A phenylalanine, set among the leucines and isoleucines of neighbouring helices, marks the binding site on the melibiose operon regulatory protein of Peptoniphilus harei, the target of this 68-residue minibinder. Computation, rather than measurement, supplied every structure and decided whether each mutation helped binding, harmed it or left it alone.

The target sequence, possibly one domain of the protein, was: MGFVYKNERLIQRANELIQVLKSEDILGISIKALDFIYDITREKTSEIRKSYQKEEGSEEIILIEEFIKNNLDKDITLDLLTKKFKISKSNLNNKFIRKFQYTPIKYLNNLRMMKAEEILTNTDKNITEIAMELGLTSPSNFTRSFKKFTGLSPSEYRKKEARSE

The starting binder was: MSLKEEFAKLFKKAIKALIKYVLNGFNEKDYEEVQKYGKELKEVAEKLKKEGKLSPYEQIVIYFVLNL

The two are predicted to dock like this:
């Protein structure tokens, strides 16, 4: 089926929405969410067999995106991706930004931070365990990245989630 | 925490759950999480609506989340 493979527009919308979630502008988030919801309902109620925009490089970049999603715990570098998928750094970055609105490494980091939020909310794992589970090099790097992504340190995030829930 | 702060937190959680639902390929577990946050969000949203503090865009988003 390749359903995820054929929903590039939905993935693009999701990535746009991730970008605005950091803001305090709920109205702006709502507008982008409506675009996202519209595309979701259209895909669920109509034929999903949308053709690819272009064949060349489209499948390759989607495979790279899928590799990133399935290997968040691994040490994924730009060098690894270029060697594994036989693509230059320039080509990879340009094509990935065009399709997903991020470089591959920025995309990886965003997904890791979203997964970290889930782990902090649903488990008692400490910062070191979370960093290791997400393939991050150190707890301090994780803490800085997480605060940049959410506005809160991991411990502040967990405390805030516990109080509200 | 104020009602508006509670709404903003739940709204972002619902949207993040929706993002996960799509990115993970529309599985049932993620759908249930979307519905969970959607229901919690609706409760807070009804209180905000009575105070005139809920935008039409927010209302439409909540409606679609719950009927997805």
């Amino acid at each position: 089926m390749g359903f995820v493979y054929k929903n590039e527009r939905l993935i693009q919308r999701a990535n746009e929405l991730i970008q605005v979630l950091k803001s305090e502008d709920i109205l702006g988030i709502s507008i982008k969410a409506l675009d996202f919801i519209y595309d979701i309902t259209r895909e669920k109620t109509s034929e999903i067999r949308k053709s690819y925009q272009k064949e060349e490089g489209s499948e390759e970049i989607i495979l790279i995106e899928e590799f990133i999603k399935n290997n968040l715990d691994k040490d994924i570098t730009l060098d690894l991706l270029t060697k594994k998928f036989k693509i230059s750094k320039s080509n990879l970055n340009n094509k990935f930004i065009r399709k997903f609105q991020y470089t591959p490494i920025k995309y990886l980091n965003n997904l890791r931070m979203m997964k970290a939020e889930e782990i902090l909310t649903n488990t008692d794992k400490n910062i070191t365990e979370i960093a290791m589970e997400l393939g991050l090099t150190s707890p301090s790097n994780f803490t800085r990245s997480f605060k940049k992504f959410t506005g809160l340190s991991p411990s502040e995030y967990r405390k805030k989630e516990a109080r509200s829930e | 925490m104020s009602l508006k702060e509670e709404f903003a937190k739940l709204f972002k959680k619902a949207i993040k759950a929706l993002i996960k639902y799509v990115l993970n390929g529309f599985n049932e577990k993620d759908y249930e999480e979307v519905q969970k946050y959607g229901k919690e969000l609706k409760e807070v949203a009804e209180k905000l609506k009575k105070e005139g503090k809920l935008s039409p865009y927010e209302q439409i988003v909540i409606y679609f989340v719950l009927n997805l």

The binder's first and third helices lay against the hydrophobic surface around that phenylalanine, target Phe36, while lysines on the first helix reached nearby target glutamates. Each trial mutated the best design so far and was compared with it.

The first trial was Leu68Asn, at the binder's C-terminus, where the leucine's backbone hydrogen-bonded to target Lys44. The mutation was predicted to be damaging. No reliable binding arrangement emerged. Asparagine has the same backbone groups, so the cause may have been a polar side chain close to the target's isoleucines.

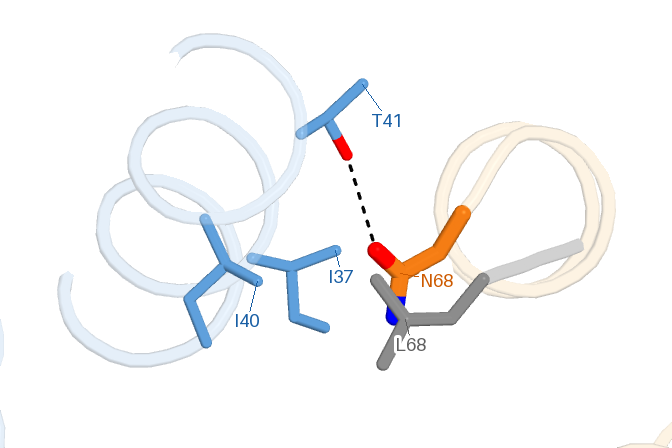
Leu68Asn beside target Ile37, Ile40 and Thr41, with the old side chain in gray, the new one in orange and target residues in blue. In every panel, a dashed line is a polar contact in that particular model; the text follows the consensus of the predictions, so the two can differ.

Trial 2, Phe64Tyr, added a hydroxyl to a third-helix ring that rested on target Ile37. It was predicted to be tolerated, without a clear gain, and phenylalanine stayed. Tyrosine kept the Ile37 contact, which suggested that the ring did the work and the hydroxyl added little.

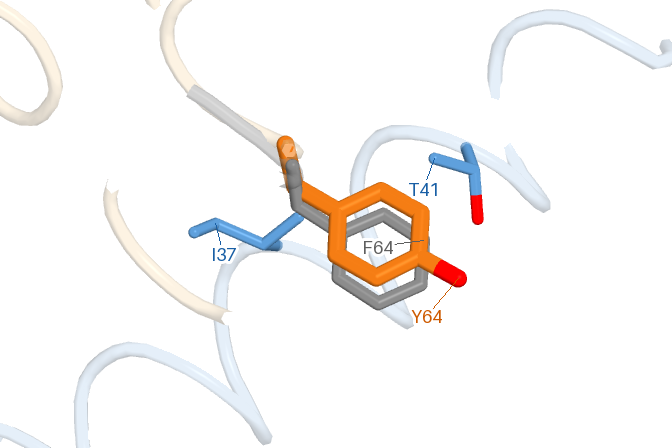
Phe64Tyr with target Ile37 and Thr41.

In trial 3, Glu58Lys reversed the charge of a third-helix residue lying against target Ile26. The modelled interaction got weaker, and the binder could not be placed with confidence. Glutamate had shown no salt bridge to the target, so the contacts left the loss unexplained.

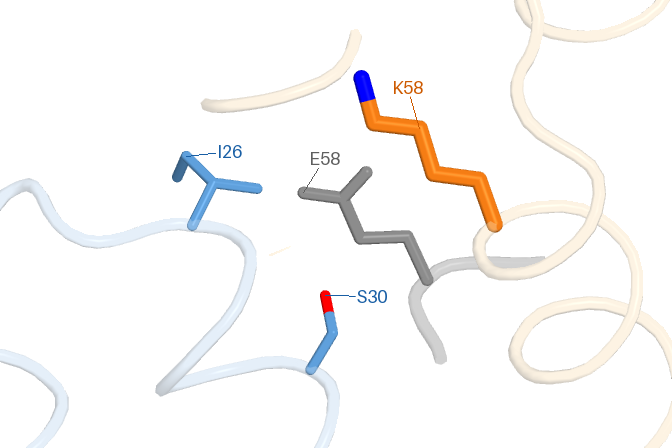
Glu58Lys near target Ile26 and Ser30.

Lys16His, in trial 4, replaced a first-helix lysine that touched target Leu21 and formed a salt bridge with Glu117. The modelled interface deteriorated. Histidine managed a hydrogen bond to Glu117 but no longer packed on Leu21. Shorter and mostly uncharged, it probably could not match lysine's combination of a hydrocarbon stem and a positive tip.

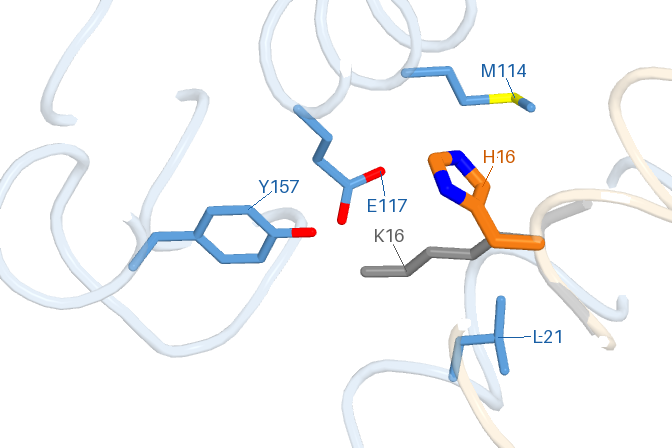
Lys16His among target Leu21, Met114, Glu117 and Tyr157.

Trial 5 made Leu66Val, at a third-helix position with no lasting target contact. This was predicted to be advantageous, and the variant became the best design so far. Valine also stayed clear of the target, but binder Lys12 gained contact with target Ile29, and binder Phe64 with Ile40. Binder Leu18, Phe26 and Leu68 lost their links to target Ile37, Leu10 and Lys44, respectively. The benefit was presumably indirect, perhaps a resettling of the binder's helices.

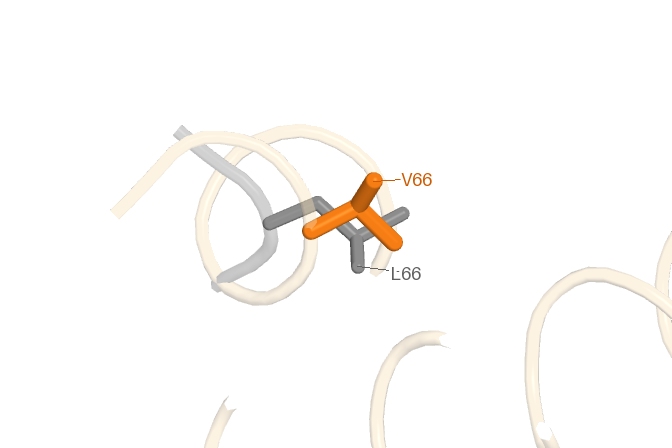
Leu66Val, with no target residue close enough to be drawn.

Trial 6 combined Met1Pro, Lys9Arg and Lys20Arg. The N-terminal methionine grazed target Ser164. On the first helix, Lys9 lay against target Lys160 and hydrogen-bonded to its backbone, while Lys20 only brushed Met114 and Glu118. The modelled interaction got stronger, and all three mutations were carried forward. Arg9 still packed on Lys160 but exchanged the hydrogen bond for a salt bridge with target Glu161. Pro1 skimmed target Arg163, and Arg20 remained marginal. The salt bridge was a plausible contributor, though no mutation could be credited alone.

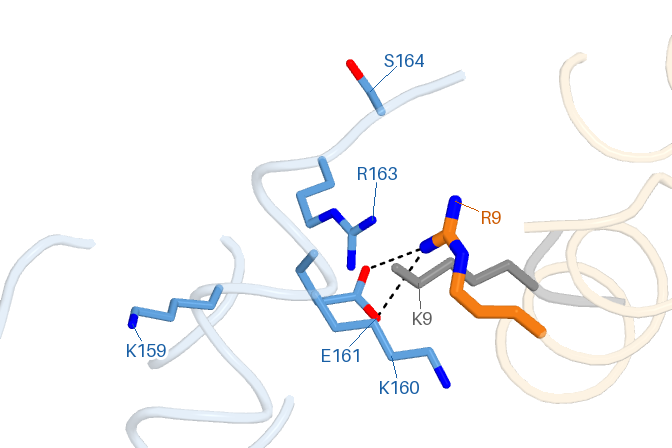
Lys9Arg alongside target Lys160, Glu161, Arg163 and Ser164.

Lys16Phe, Leu23Thr and Glu58Asp came together in trial 7. Lys16 had packed on target Leu21 and Met114 and paired with Glu117. Leu23, on the first helix, had touched target Ile11 and Ala14, with a backbone hydrogen bond to Lys69, and Glu58 had rested on Ile26. The variant was expected to be a much weaker binder and had no dependable pose. It gave up a positive charge and shortened two packing side chains, any of which might have mattered.

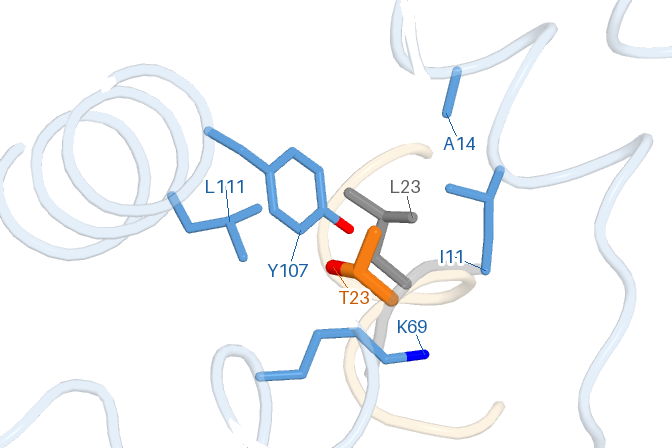
Leu23Thr, with the variant laid onto the earlier design's pose, near target Ile11, Ala14 and Lys69.

Trial 8 introduced Val61Arg where the third helix met target Ser30, Ala33, Leu34 and Ile37. The mutation was predicted to be severely damaging. The complex could not be modelled with confidence, probably because a long, charged side chain found neither room nor a partner on this largely nonpolar surface.

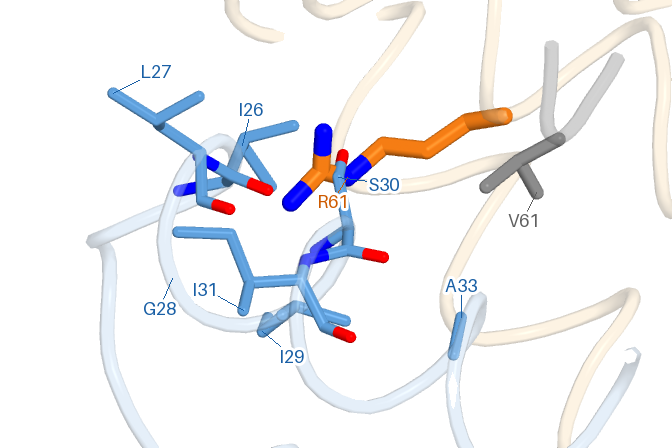
Val61Arg, with the variant laid onto the earlier design's pose, near target Ile26, Ser30 and Ala33.

Phe7Leu, in trial 9, changed a first-helix residue that hardly reached target Ile26. The modelled interface deteriorated sharply. Leucine made no persistent target contact. Binder Ala8 and Phe11 both lost Ile26, and binder Lys12 lost its hydrogen bond to the backbone of target Leu21, despite new contacts at binder positions 1, 15 and 18. The phenylalanine may have been holding its neighbours in place.

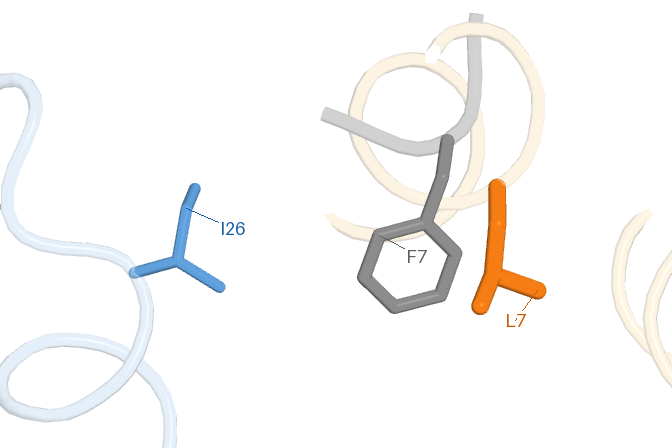
Phe7Leu near target Ile26.

Trial 10 tested Ile15Leu, in the middle of the first helix, where isoleucine touched target Leu17 and Leu21. The variant was expected to be a stronger binder and became the best design so far. Leucine kept Leu21 and reached target Ala33 in place of Leu17, while binder Lys12 stopped packing on Ile26 and Ile29. The two side chains have the same volume, so the gain probably came from leucine's more distant branch point or its greater preference for helices.

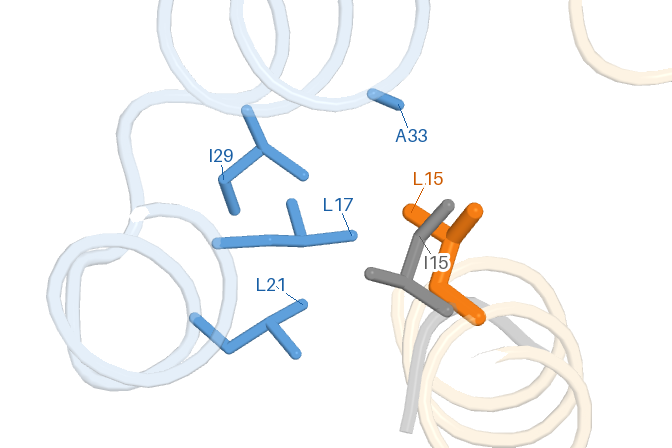
Ile15Leu among target Leu17, Leu21, Ile29 and Ala33.

In trial 11, Leu18Arg replaced the first-helix leucine lying on target Phe36 and Ile40. The modelled interaction got far weaker, leaving no trustworthy pose. Burying a charge against aromatic and aliphatic side chains means stripping away its water, a cost that probably went unpaid here.

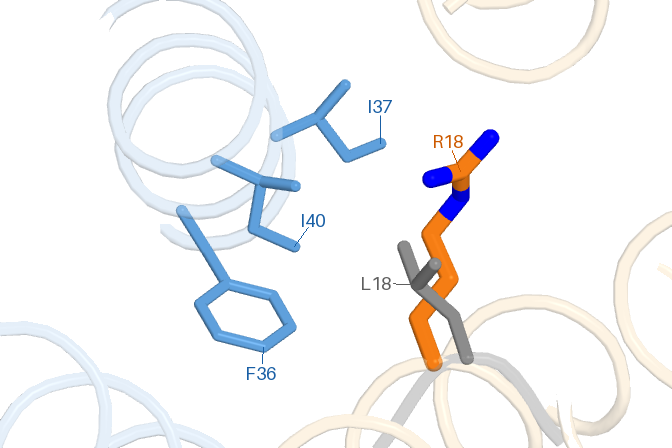
Leu18Arg facing target Phe36, Ile37 and Ile40.

Trial 12, Lys16Glu, reversed the charge of the lysine that packed on target Leu21 and paired with Glu117. The prediction was of severe damage. The binder shifted, Glu16 only grazed Leu21, and binder Arg9 and Lys13 lost their salt bridges to target Glu161. Repulsion from Glu117 was a likely cause. Together with the histidine result, this suggested a need for a long, positively charged side chain.

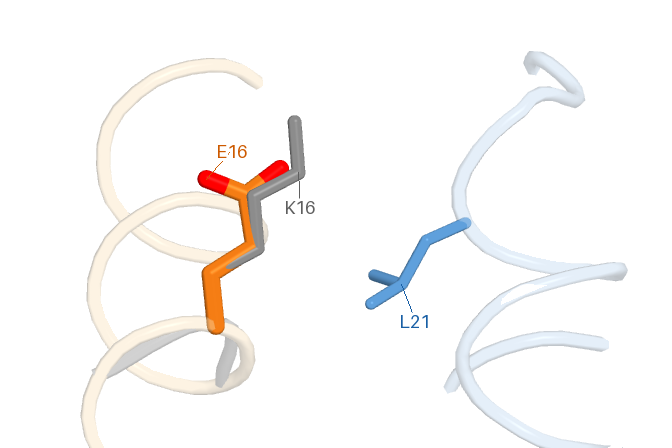
Lys16Glu near target Leu21, with the old binder laid onto the new pose.

Phe11Thr followed in trial 13, at a first-helix ring that covered target Ile26, Ile29 and Ser30. A much weaker binder was expected, and its placement was uncertain. Threonine, small and partly polar, probably left much of that patch unfilled.

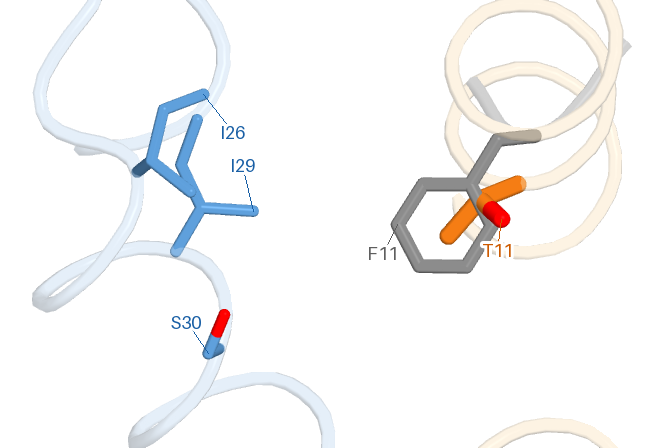
Phe11Thr opposite target Ile26, Ile29 and Ser30.

Trial 14 joined Lys12Arg, Arg20Phe and Phe64Tyr. Lys12, on the first helix, had hydrogen-bonded to the backbones of target Leu21 and Ser23, packed on Leu21 and formed a salt bridge with Glu24. Arg20 had brushed target Met114 and Glu118, and Phe64 had covered Ile37, Ile40 and Thr41. The modelled interface deteriorated. Arg12 kept its backbone bonds and packing but lost the salt bridge, Phe20 lay on target Met114 and Lys115, and Tyr64 retained only Ile37. Other contacts shifted too, including the loss of target Ala14 by binder Leu23. Tyrosine's earlier tolerance pointed toward the other two mutations, but it had been tested in a different background.

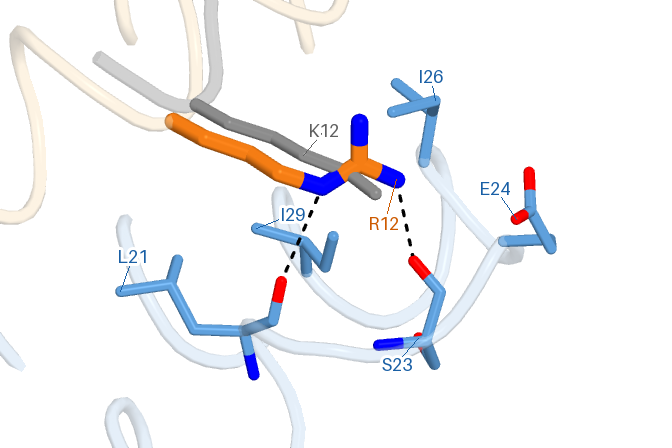
Lys12Arg with target Leu21, Ser23, Glu24, Ile26 and Ile29.

Trial 15 made Val61Ile, adding one carbon to the valine seated on target Ala33, Leu34 and Ile37. The modelled interaction got much weaker. Of those partners, isoleucine kept only Leu34. Binder Phe11 traded target Ile26 for Ala33, and binder Leu68 gained Ile37 and Ile40, while Lys12 lost its bonds to target Glu24 and the Leu21 backbone. As with arginine, the likely problem was too much bulk for a tight space.

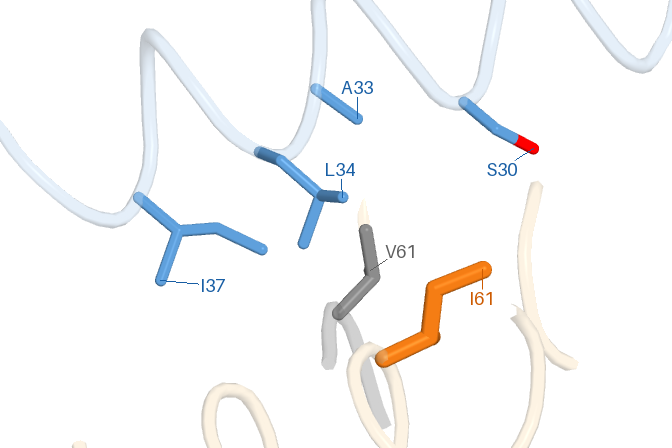
Val61Ile against target Ser30, Ala33, Leu34 and Ile37.

In trial 16, Val22Leu enlarged a first-helix residue nestled among target Leu10, Phe36 and Ile40. It was predicted to be highly damaging, and no convincing complex was obtained. The side chain remained hydrophobic, so size or shape was the probable obstacle.

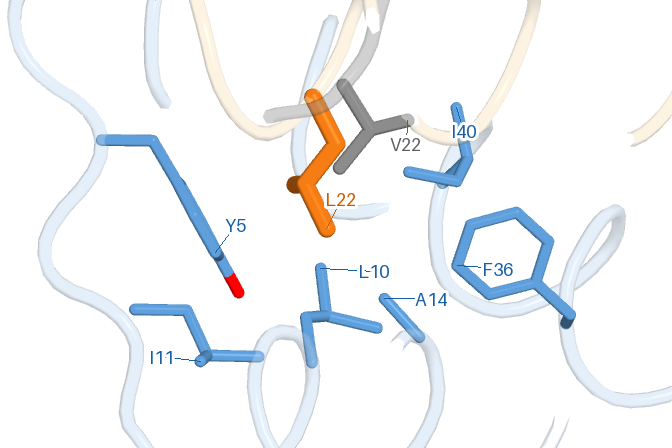
Val22Leu surrounded by target Leu10, Ile11, Ala14, Phe36 and Ile40.

Phe26Leu, in trial 17, altered the loop after the first helix, where the ring made only glancing contact with target Leu10. The modelled interface deteriorated greatly. Leucine packed on target Tyr5, and binder Leu18, Leu23 and Leu68 gained contacts, but binder Val61 lost target Ile37 and binder Phe64 lost Ile40. These mixed changes did not readily explain so large an effect, though the ring may have supported the binder's own shape.

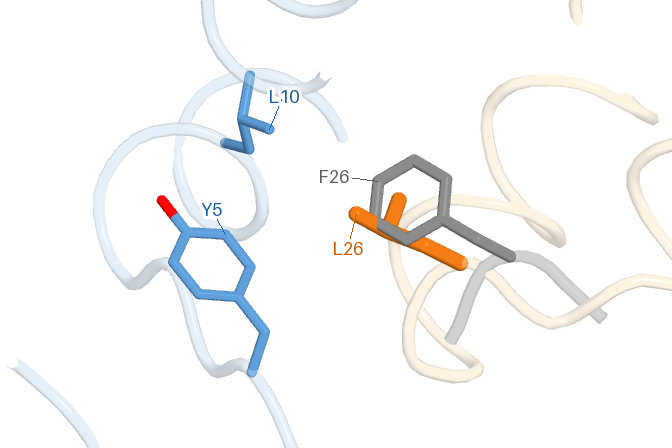
Phe26Leu near target Tyr5 and Leu10.

Trial 18 brought together Phe11Lys, Tyr57His and Val61Gly. Phe11 had covered target Ile26, Ile29 and Ser30. On the third helix, Tyr57 had lain on target Leu27 and Leu34, and Val61 on Ala33, Leu34 and Ile37. The variant was expected to be a far weaker binder, with no credible pose. Hydrophobic packing was probably lost on both helices, and glycine may have loosened the third, but the individual effects could not be separated.

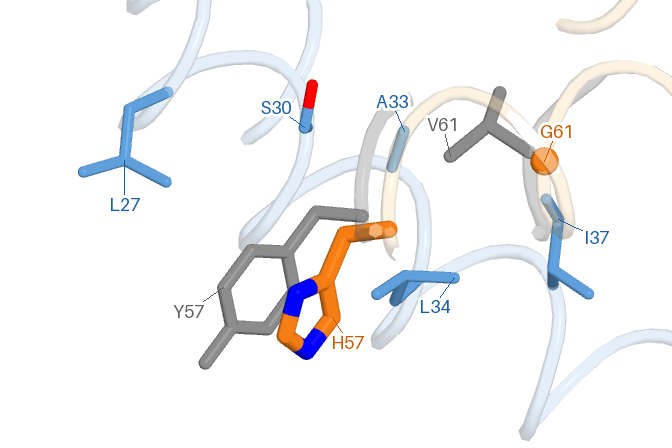
Tyr57His and Val61Gly, with the variant laid onto the earlier design's pose, near target Leu27, Ala33, Leu34 and Ile37.

Trial 19, Arg9His, replaced the arginine that formed a salt bridge with target Glu161. The mutation was predicted to be tolerated, with binding about unchanged, so arginine stayed. Histidine hydrogen-bonded to Glu161 and packed on target Lys160, while binder Lys29 gained a salt bridge with target Glu118. These contacts may have compensated, and a full positive charge did not appear essential at position 9.

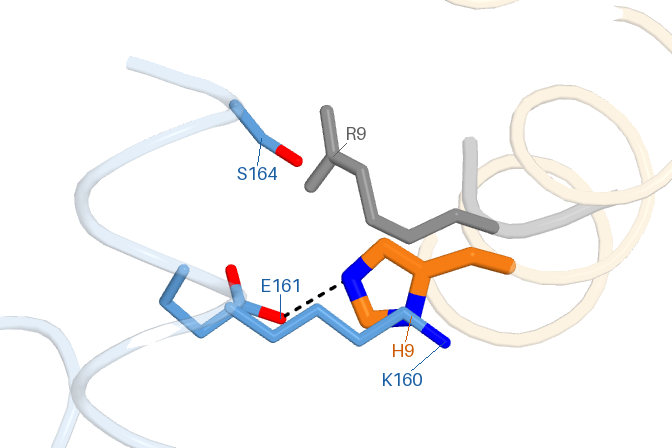
Arg9His beside target Lys160, Glu161 and Ser164.

The best design overall was the one from trial 10, carrying Met1Pro, Lys9Arg, Ile15Leu, Lys20Arg and Leu66Val. It had a confidently modelled interface and was expected to be a much stronger binder than the starting design.

Its sequence was: PSLKEEFARLFKKALKALIRYVLNGFNEKDYEEVQKYGKELKEVAEKLKKEGKLSPYEQIVIYFVVNL

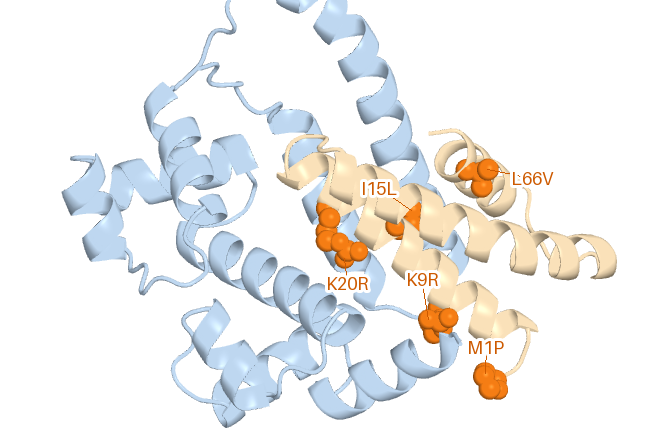
The whole final complex, with the target in pale blue, the binder in pale orange and the side chains that differ from the start as orange spheres.

For this target, the predictions favored a closely fitted hydrophobic centre. On the binder's first helix, that meant phenylalanine at position 11 over target Ile26 and Ile29, leucine at 15 between Leu21 and Ala33, and leucine at 18 and valine at 22 against Phe36 and Ile40. On the third helix, it meant valine at 61 over target Ala33, Leu34 and Ile37, and an aromatic ring at 64 on Ile37. Binder Ile19, Leu23, Tyr57 and Ile60 completed the packing, although none was mutated alone.

Around that centre, the predictions favored lysine at binder position 16 for target Glu117, and accepted either arginine or histidine at 9 for Glu161. The preferred design also kept binder Lys12 at target Glu24 and the nearby backbone, and Lys13 at Glu161. Positions with little or no direct contact mattered too, with phenylalanine preferred at 7 and 26 and valine at 66. The changes to avoid, by these predictions, were charged or small polar side chains in the hydrophobic centre, even one extra carbon at 22 or 61, charge reversal at 16 or 58, and asparagine in place of Leu68.